Side chain choices in a minibinder against a phosphatase-like protein

The binder covers a mixed surface on its target, a dual specificity protein phosphatase-like protein from the Terrabacteria group. Helices present tryptophans and leucines, while neighbouring loops offer further aromatic rings and several arginines. The 65-residue minibinder meets this surface with its second and third helices.

Target sequence, possibly one domain of the protein: MDSLRQWYHRHSTRFYRPSRRNTWLSWIGAERLAVGSLPTGVTLPLLRDEGITDVVNCRSTAQTWLSQDLAAERAVFGRAHVVHAPMWDFGQPQHPRLWSAAARYVADLLNENPDAGVLIHCHQGRRRSILLTYAVLRLRGQDPDEAAALIADHRAEAQLVRAYAQSVERWLANGAVPVGRLR

Starting binder: MKDYSKLVATMNPQEQMVFKDLQFMVEGHIAYLKEDPDDFDILEDLKRYEKLFNSFLDYIREVHK

Computed backbone of the complex, before any changes:
């Protein structure tokens, strides 16, 4: 199989935009939530030292298979502490079946375990992971303006895409129950 | 939209998964830009995904020739 992954390794770095602003980890207020870019062989093992106990990977199924990032995360944190919320990232409405279970998992974890620290990431930590972070803050009782402002204040490269926020709001209006902030 | 059906028929399941992912990203960015043509971040991402997609197609043609 290695030829397809070798093709990806050789070519993807030339075609992805190298962002000057690629903060590997941004803590979002005091929520014990972090947003970041794709952990590397260097940064992945450092996540525990930063207080991360659980990881949500928002990259597509193909991306995670090509890069083996999800498997590497599971090796470091254990399978029970790594959640996959696979999404494409072209500004479209995002169907809740792709992300809502992960959002509930994170919200419940943060409410029930005071020692939990959750990294939510995609490739650059700019859009897909921001959808999920926004959903978690909303589930935990923040209103839309509070959640959006908290994200913007703590991660300059974050982009809460309008359609992504609307997908979360539509899901909440259809009966998702906010769990509130307990910690 | 180009017809890739003959090329897709040469692909194994993992290659088809990568094809679908790249095609969705390219087509999705194009559809987004029809609604918001001034989003230069999306435009730049589209250019990069188009290059990556074409590189993938070249890879498929080479390994299955």
């Amino acid at each position: 199989m290695d030829s397809l992954r070798q093709w990806y390794h050789r070519h993807s770095t030339r075609f992805y935009r190298p962002s000057r602003r690629n903060t590997w980890l941004s803590w979002i207020g005091a929520e014990r939530l972090a947003v970041g870019s794709l952990p590397t062989g260097v940064t992945l093992p450092l996540l525990r030292d930063e207080g991360i106990t659980d990881v949500v990977n928002c990259r597509s199924t193909a991306q995670t298979w090509l890069s083996q990032d999800l498997a590497a995360e599971r090796a470091v944190f254990g399978r029970a502490h790594v959640v996959h919320a696979p999404m494409w990232d072209f500004g479209q409405p995002q169907h809740p079946r792709l992300w809502s279970a992960a959002a509930r998992y994170v919200a419940d974890l943060l409410n029930e375990n005071p020692d939990a620290g959750v990294l939510i990431h995609c490739h650059q930590g700019r859009r897909r992971s921001i959808l999920l972070t926004y959903a978690v803050l909303r589930l935990r009782g923040q209103d839309p303006d509070e959640a959006a402002a908290l994200i913007a204040d703590h991660r300059a490269e974050a982009q809460l895409v309008r359609a992504y926020a609307q997908s979360v709001e539509r899901w909440l209006a259809n009966g998702a129950v906010p769990v509130g902030r307990l910690r | 939209m180009k017809d890739y059906s003959k090329l897709v028929a040469t692909m194994n399941p993992q290659e088809q998964m990568v094809f679908k992912d790249l095609q969705f990203m390219v087509e999705g960015h194009i559809a987004y830009l029809k609604e918001d043509p001034d989003d230069f971040d999306i435009l730049e991402d589209l250019k990069r995904y188009e290059k990556l997609f074409n590189s993938f197609l070249d890879y498929i043609r080479e390994v299955h020739k």

All structures and effects on binding described here come from computation, not from measurement. Each variant is built on the best design so far, called the baseline, and compared with it. Every change is in the binder.

Phe24, in binder helix 2, rests against the target's Trp88 and Phe90. What happens when F24I trades its ring for a branched side chain?

Prediction: The variant scores far above the starting design and becomes the baseline. Ile24 touches the same rings, while binder Ser55 loses contact with target Phe15. The smaller hydrophobic group may fit this loop more comfortably, though the contacts alone do not explain the gain.

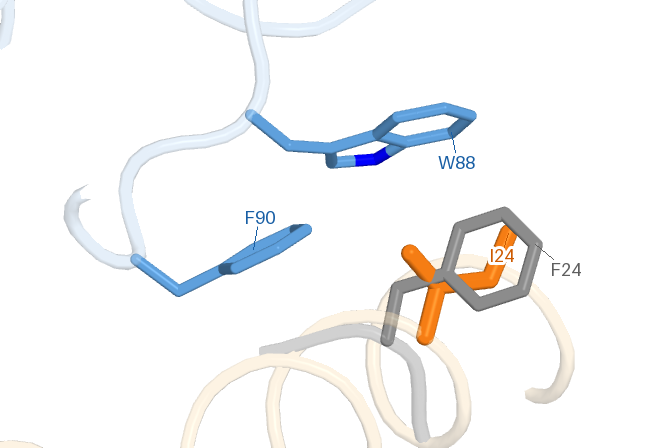
F24I, with the old side chain in gray, the new one in orange, and target Trp88 and Phe90 in blue. These views use one predicted model apiece and draw its polar contacts as dashes; the text goes by what most predictions agree on, which may be fewer bonds.

Val18, also in helix 2, sits against target Leu66. How does a negative charge fare here, with V18E?

Prediction: Predicted affinity is much lower, and Val18 stays. The variant cannot be placed reliably on the target, so its contacts are unknown. A plausible cause is the cost of stripping water from a carboxylate in nonpolar surroundings.

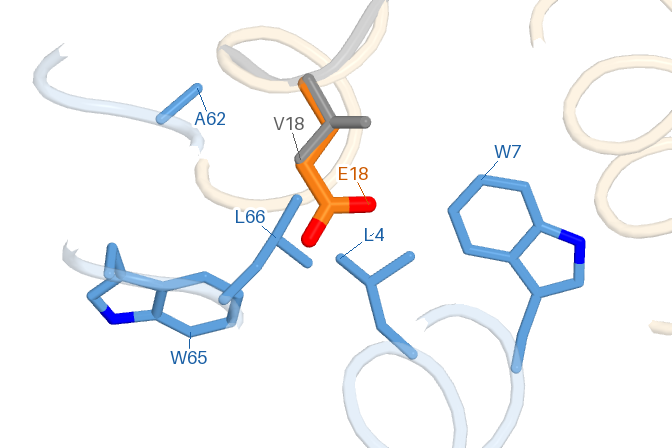
V18E overlaid on the baseline's pose, with target Trp7, Trp65 and Leu66.

In binder helix 3, Arg48 lies against target Phe15. What does R48Y do?

Prediction: The change is predicted to improve binding and is carried forward. Tyr48 keeps the Phe15 contact, touches target Ser12 and hydrogen bonds to its backbone, and binder Ser55 regains Phe15. The benefit may come from this fit, or from removing a positive charge near target Arg17.

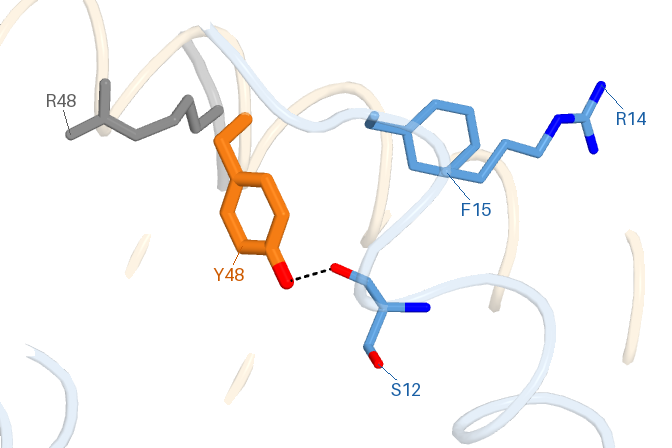
R48Y beside target Ser12, Arg14 and Phe15.

Its neighbour Tyr49 only grazes target Gln63. What follows when Y49S shortens it?

Prediction: Y49S is predicted to destabilize the complex severely and is dropped. Ser49 has no lasting target contact, and binder Tyr48 no longer presses against target Ser12. So small a direct contact hardly explains the loss; the ring may instead support the binder's own structure.

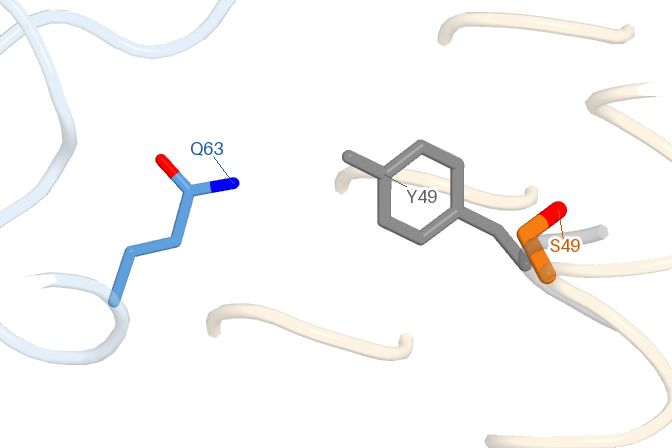
Y49S near target Gln63.

Late in helix 3, Tyr59 lies against target Ser3, Leu4 and Trp7, hydrogen bonding to Ser3 and the Leu4 backbone. How does Y59Q compare?

Prediction: It scores far below the baseline, so Tyr59 remains. Gln59 keeps only the Trp7 contact, and binder Ser55 loses a hydrogen bond to target His11. New contacts elsewhere, including a salt bridge from binder Glu44 to target Arg17, do not compensate. Glutamine probably lacks the reach and flat surface this site rewards.

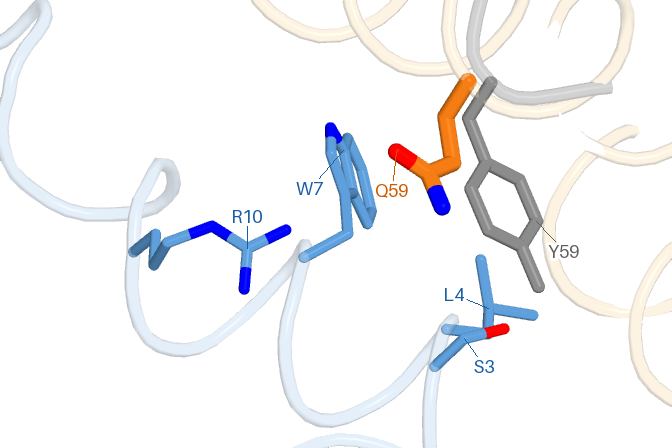
Y59Q with target Ser3, Leu4 and Trp7.

In helix 2, Met25 touches target Trp88 and Asp89, and His29 touches target Phe90. What is the joint effect of M25E and H29A?

Prediction: Predicted affinity is about the same, and neither change is kept. Glu25 retains both partners and hydrogen bonds to the Asp89 backbone, while Ala29 scarcely reaches Phe90. Binder Ile42 now meets Phe90, and binder Asp45 comes close to the like-charged Asp89. Gains and losses may cancel.

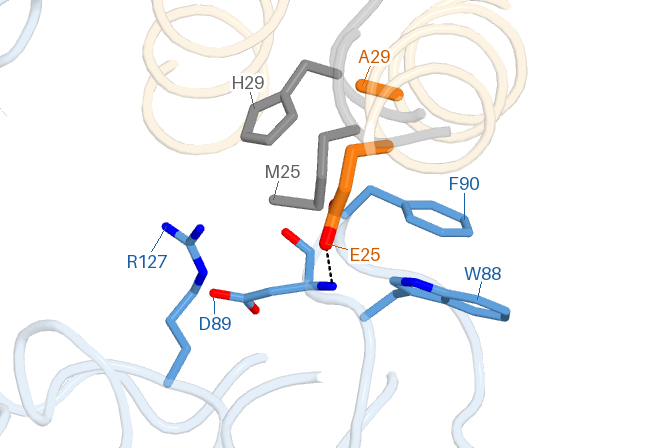
M25E and H29A with target Trp88, Asp89 and Phe90.

Binder Tyr48 contacts target Ser12 and Phe15, and Leu52, a turn further along, nestles among target Trp7, His11 and Phe15. What do Y48N and L52V do together?

Prediction: The pair is predicted to weaken binding greatly, and the baseline stands. Asn48 makes no persistent contact, Val52 misses His11, and binder Lys51 and Ser55 both lose Phe15. The shorter side chains probably leave this patch loosely covered, but neither can be blamed alone.

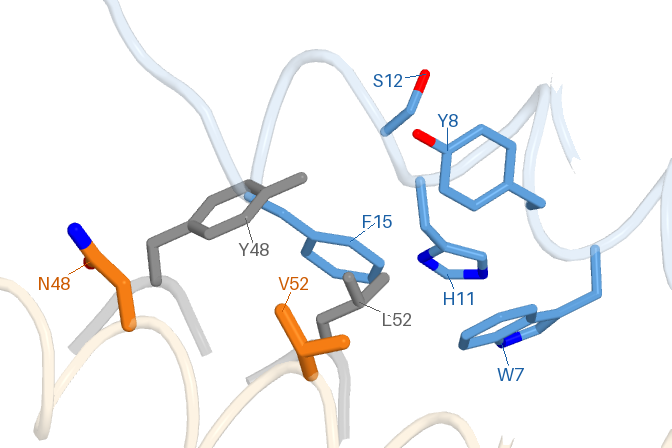
Y48N and L52V with target Trp7, His11, Ser12 and Phe15.

Asp45, in helix 3, forms salt bridges with target Arg17, Arg20 and Arg127. What happens when D45S removes its charge?

Prediction: The variant scores about level with the baseline and is not adopted. Ser45 has no stable target partner. Perhaps the salt bridges earn little more than it costs to draw their charges out of water.

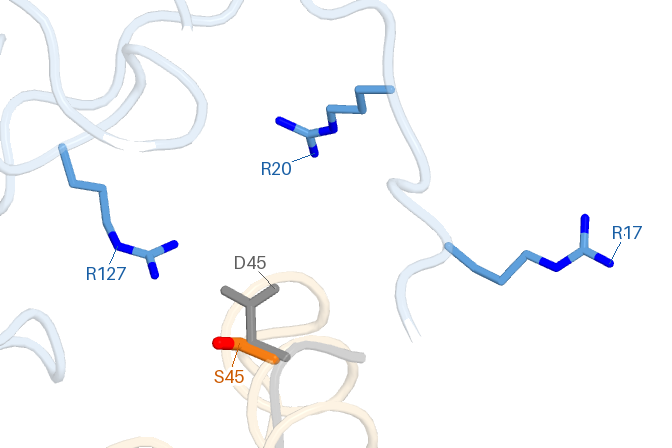
D45S with target Arg17, Arg20 and Arg127.

On the same helix, Ile42 brushes target Arg127, and Phe56 leans on target Leu4 and Trp7. How does I42Y combined with F56L fare?

Prediction: Binding is predicted to change little, and both changes are set aside. Tyr42 lies against target Phe90, Gly91 and Arg127 and hydrogen bonds to the Gly91 backbone. Leu56 loses Leu4, while binder Ser55 settles against Trp7. The changes could offset each other, or both could be neutral.

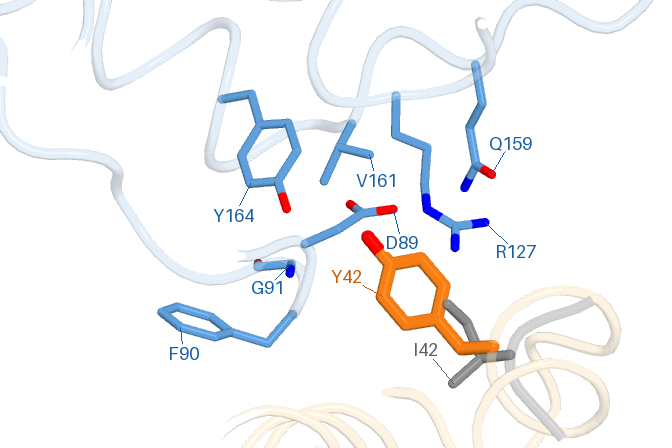
I42Y with target Phe90, Gly91 and Arg127.

Back in helix 2, what if V18F puts an aromatic ring where Val18 meets target Leu66?

Prediction: V18F is predicted to impair binding sharply, so valine is retained. Phe18 reaches target Trp7 and Tyr8 as well as Leu66, but binder Tyr48, Leu52 and Ser55 lose interactions with target Ser12, His11 and Trp7, respectively. The ring may act as a wedge that disturbs the seating of helix 3.

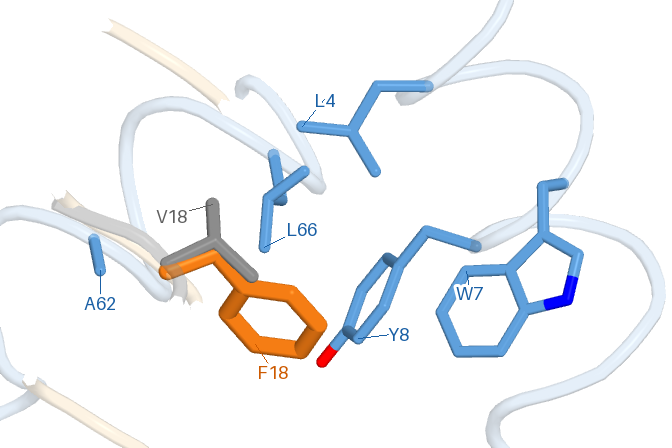
V18F among target Trp7, Tyr8 and Leu66.

In helix 3, Ile42 lightly touches target Arg127, and Lys51 rests on target Phe15. What comes of pairing I42F with K51Y?

Prediction: The pair is predicted to strengthen binding, and both changes enter the baseline. Phe42 contacts target Phe90, Gly91, Arg127 and Val161, and Tyr51 hydrogen bonds to target His11 and Arg14. Binder His29 and Asp39 gain hydrogen bonds to target Arg127 and Gln159, respectively, although binder Leu52 and Ser55 leave Phe15. Either new ring could be responsible.

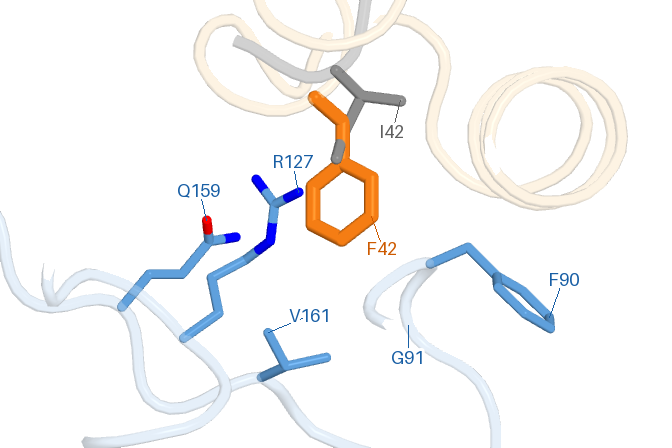
I42F with target Phe90, Gly91, Arg127 and Val161.

Phe40, early in helix 3, has no consistent contact with the target. What is the effect of F40E?

Prediction: Predicted affinity hardly moves, and Phe40 stays. Glu40 finds no partner either, which probably explains the indifference, though binder Ser55 sits less closely against target Trp7.

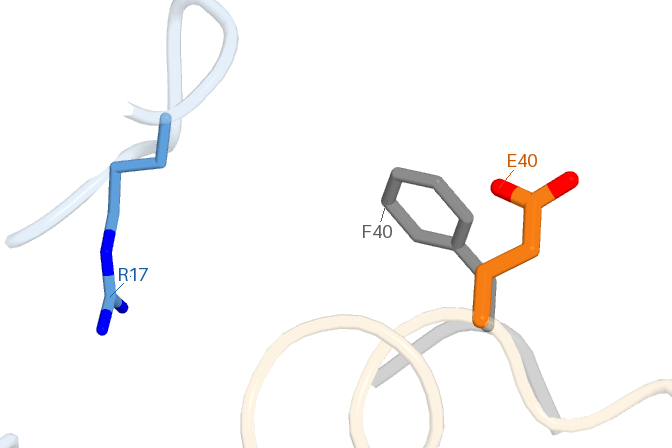
F40E with target Arg17.

Binder Phe42 now lies against target Phe90, Gly91, Arg127 and Val161. How does the polar replacement F42Q compare?

Prediction: It scores roughly even with the baseline, which keeps Phe42. Gln42 only skims Phe90, Gly91 and Arg127. The recent hydrogen bonds from binder His29 and Asp39 disappear, and binder Asp41 bonds to target Gln159 instead. This hints that Tyr51 supplies much of the earlier gain, although K51Y is not tested alone.

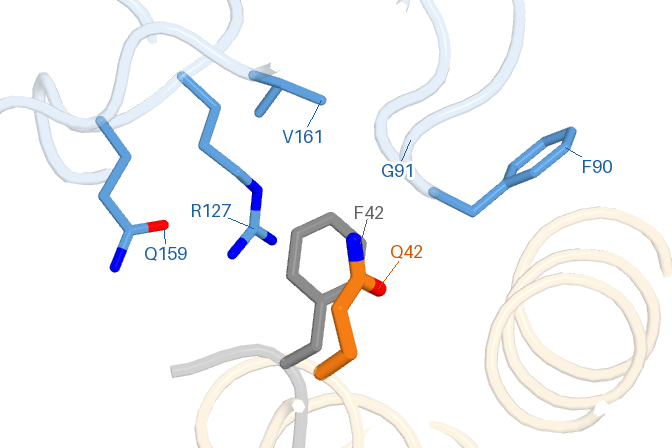
F42Q with target Phe90, Gly91, Arg127 and Gln159.

Binder Tyr48 touches target Ser12 and hydrogen bonds to its backbone. What happens when Y48F removes the hydroxyl?

Prediction: The complex is predicted to be about as stable, and Tyr48 remains. Phe48 contacts target Ser12, Phe15 and Arg17 without the hydrogen bond, and binder His29 loses its bond to target Arg127. Broader packing may make up for these losses.

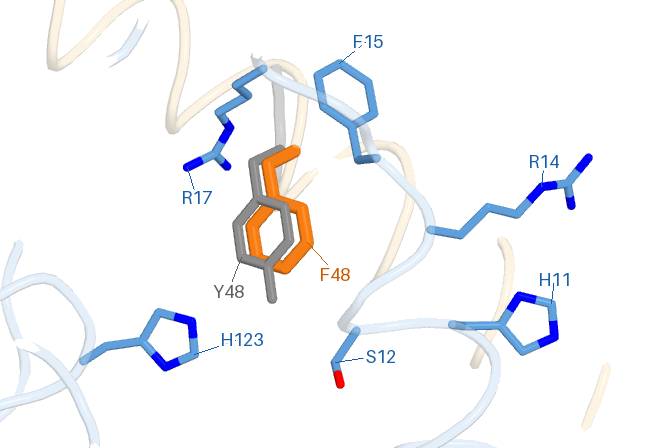
Y48F with target Ser12, Phe15 and Arg17.

What if F40Y adds a hydroxyl to binder Phe40, which has no regular target partner?

Prediction: Predicted binding is essentially unchanged, and the baseline holds. Tyr40 also fails to engage the target, though binder Lys47 picks up target Phe15. The position appears to lie outside the working interface.

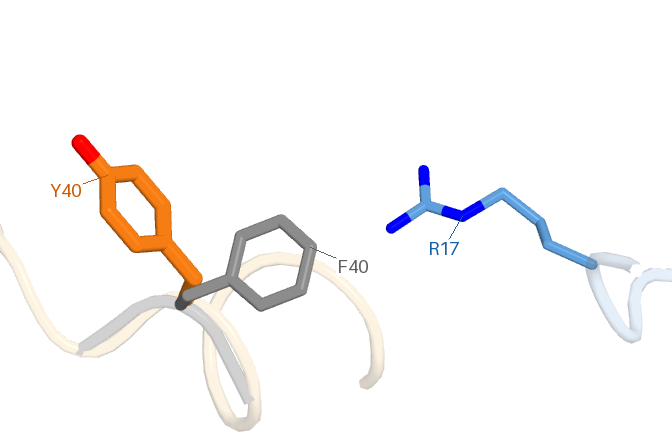
F40Y with target Arg17.

Asp21, in helix 2, hydrogen bonds to target Ser60 and Trp88 and touches Ala62, while binder Tyr48 engages target Ser12. What do D21E and Y48E do together?

Prediction: The variant scores on a par with the baseline and is not carried forward. Glu21 reproduces the aspartate's contacts, Glu48 lies on target Phe15 instead of Ser12, and binder His29 again loses its bond to target Arg127. Unless Glu21 masks a loss, position 48 seems not to need a ring, which fits the idea that R48Y helps by removing a positive charge.

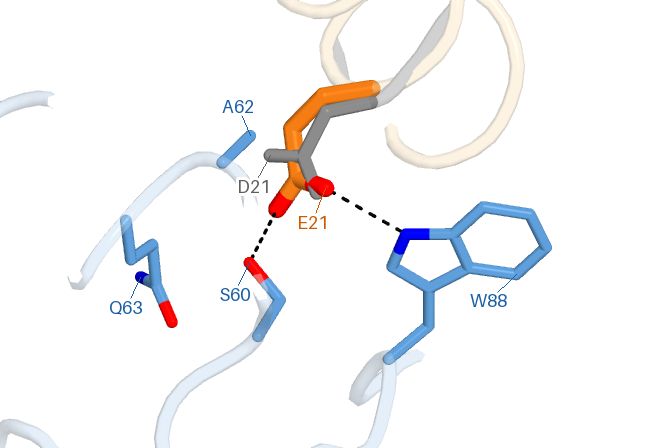
D21E with target Ser60, Ala62 and Trp88.

The best design overall carries F24I, I42F, R48Y and K51Y. It scores far above the start, and its interface is modelled with confidence.

Final binder: MKDYSKLVATMNPQEQMVFKDLQIMVEGHIAYLKEDPDDFDFLEDLKYYEYLFNSFLDYIREVHK

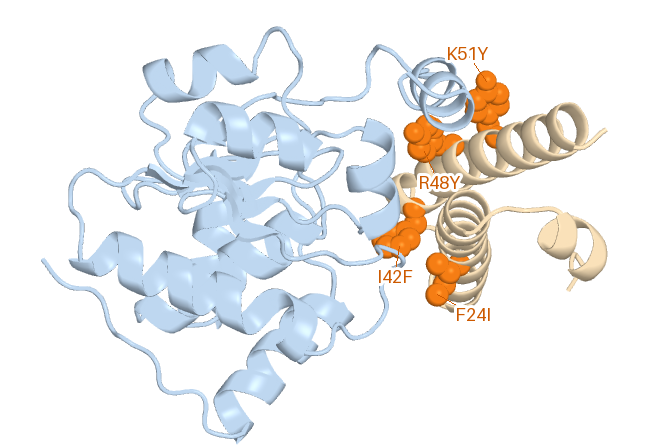
The whole final complex, with the target in pale blue, the binder in pale orange, and side chains that differ from the start as orange spheres.

On binder helix 2, the predictions favor compact hydrophobic side chains: isoleucine at 24 against target Trp88 and Phe90, and valine at 18 against target Leu66. Phenylalanine is strongly disfavored at both positions, as is glutamate at 18. An acidic residue at 21 hydrogen bonds to target Ser60 and Trp88, and either length appears acceptable.

On helix 3, they favor tyrosine at 59 to cover target Ser3, Leu4 and Trp7, and tyrosine at 49, possibly for internal support. Evidence from paired changes also points to tyrosine at 51 and leucine at 52, both beside target His11. Position 48 does better with tyrosine than arginine and accepts phenylalanine about equally. The changes to avoid are serine at 49, glutamine at 59, and shortening 48 and 52 together. Positions 40, 42 and 45 tolerate the replacements tried, even where salt bridges or ring contacts vanish, so they leave the most freedom.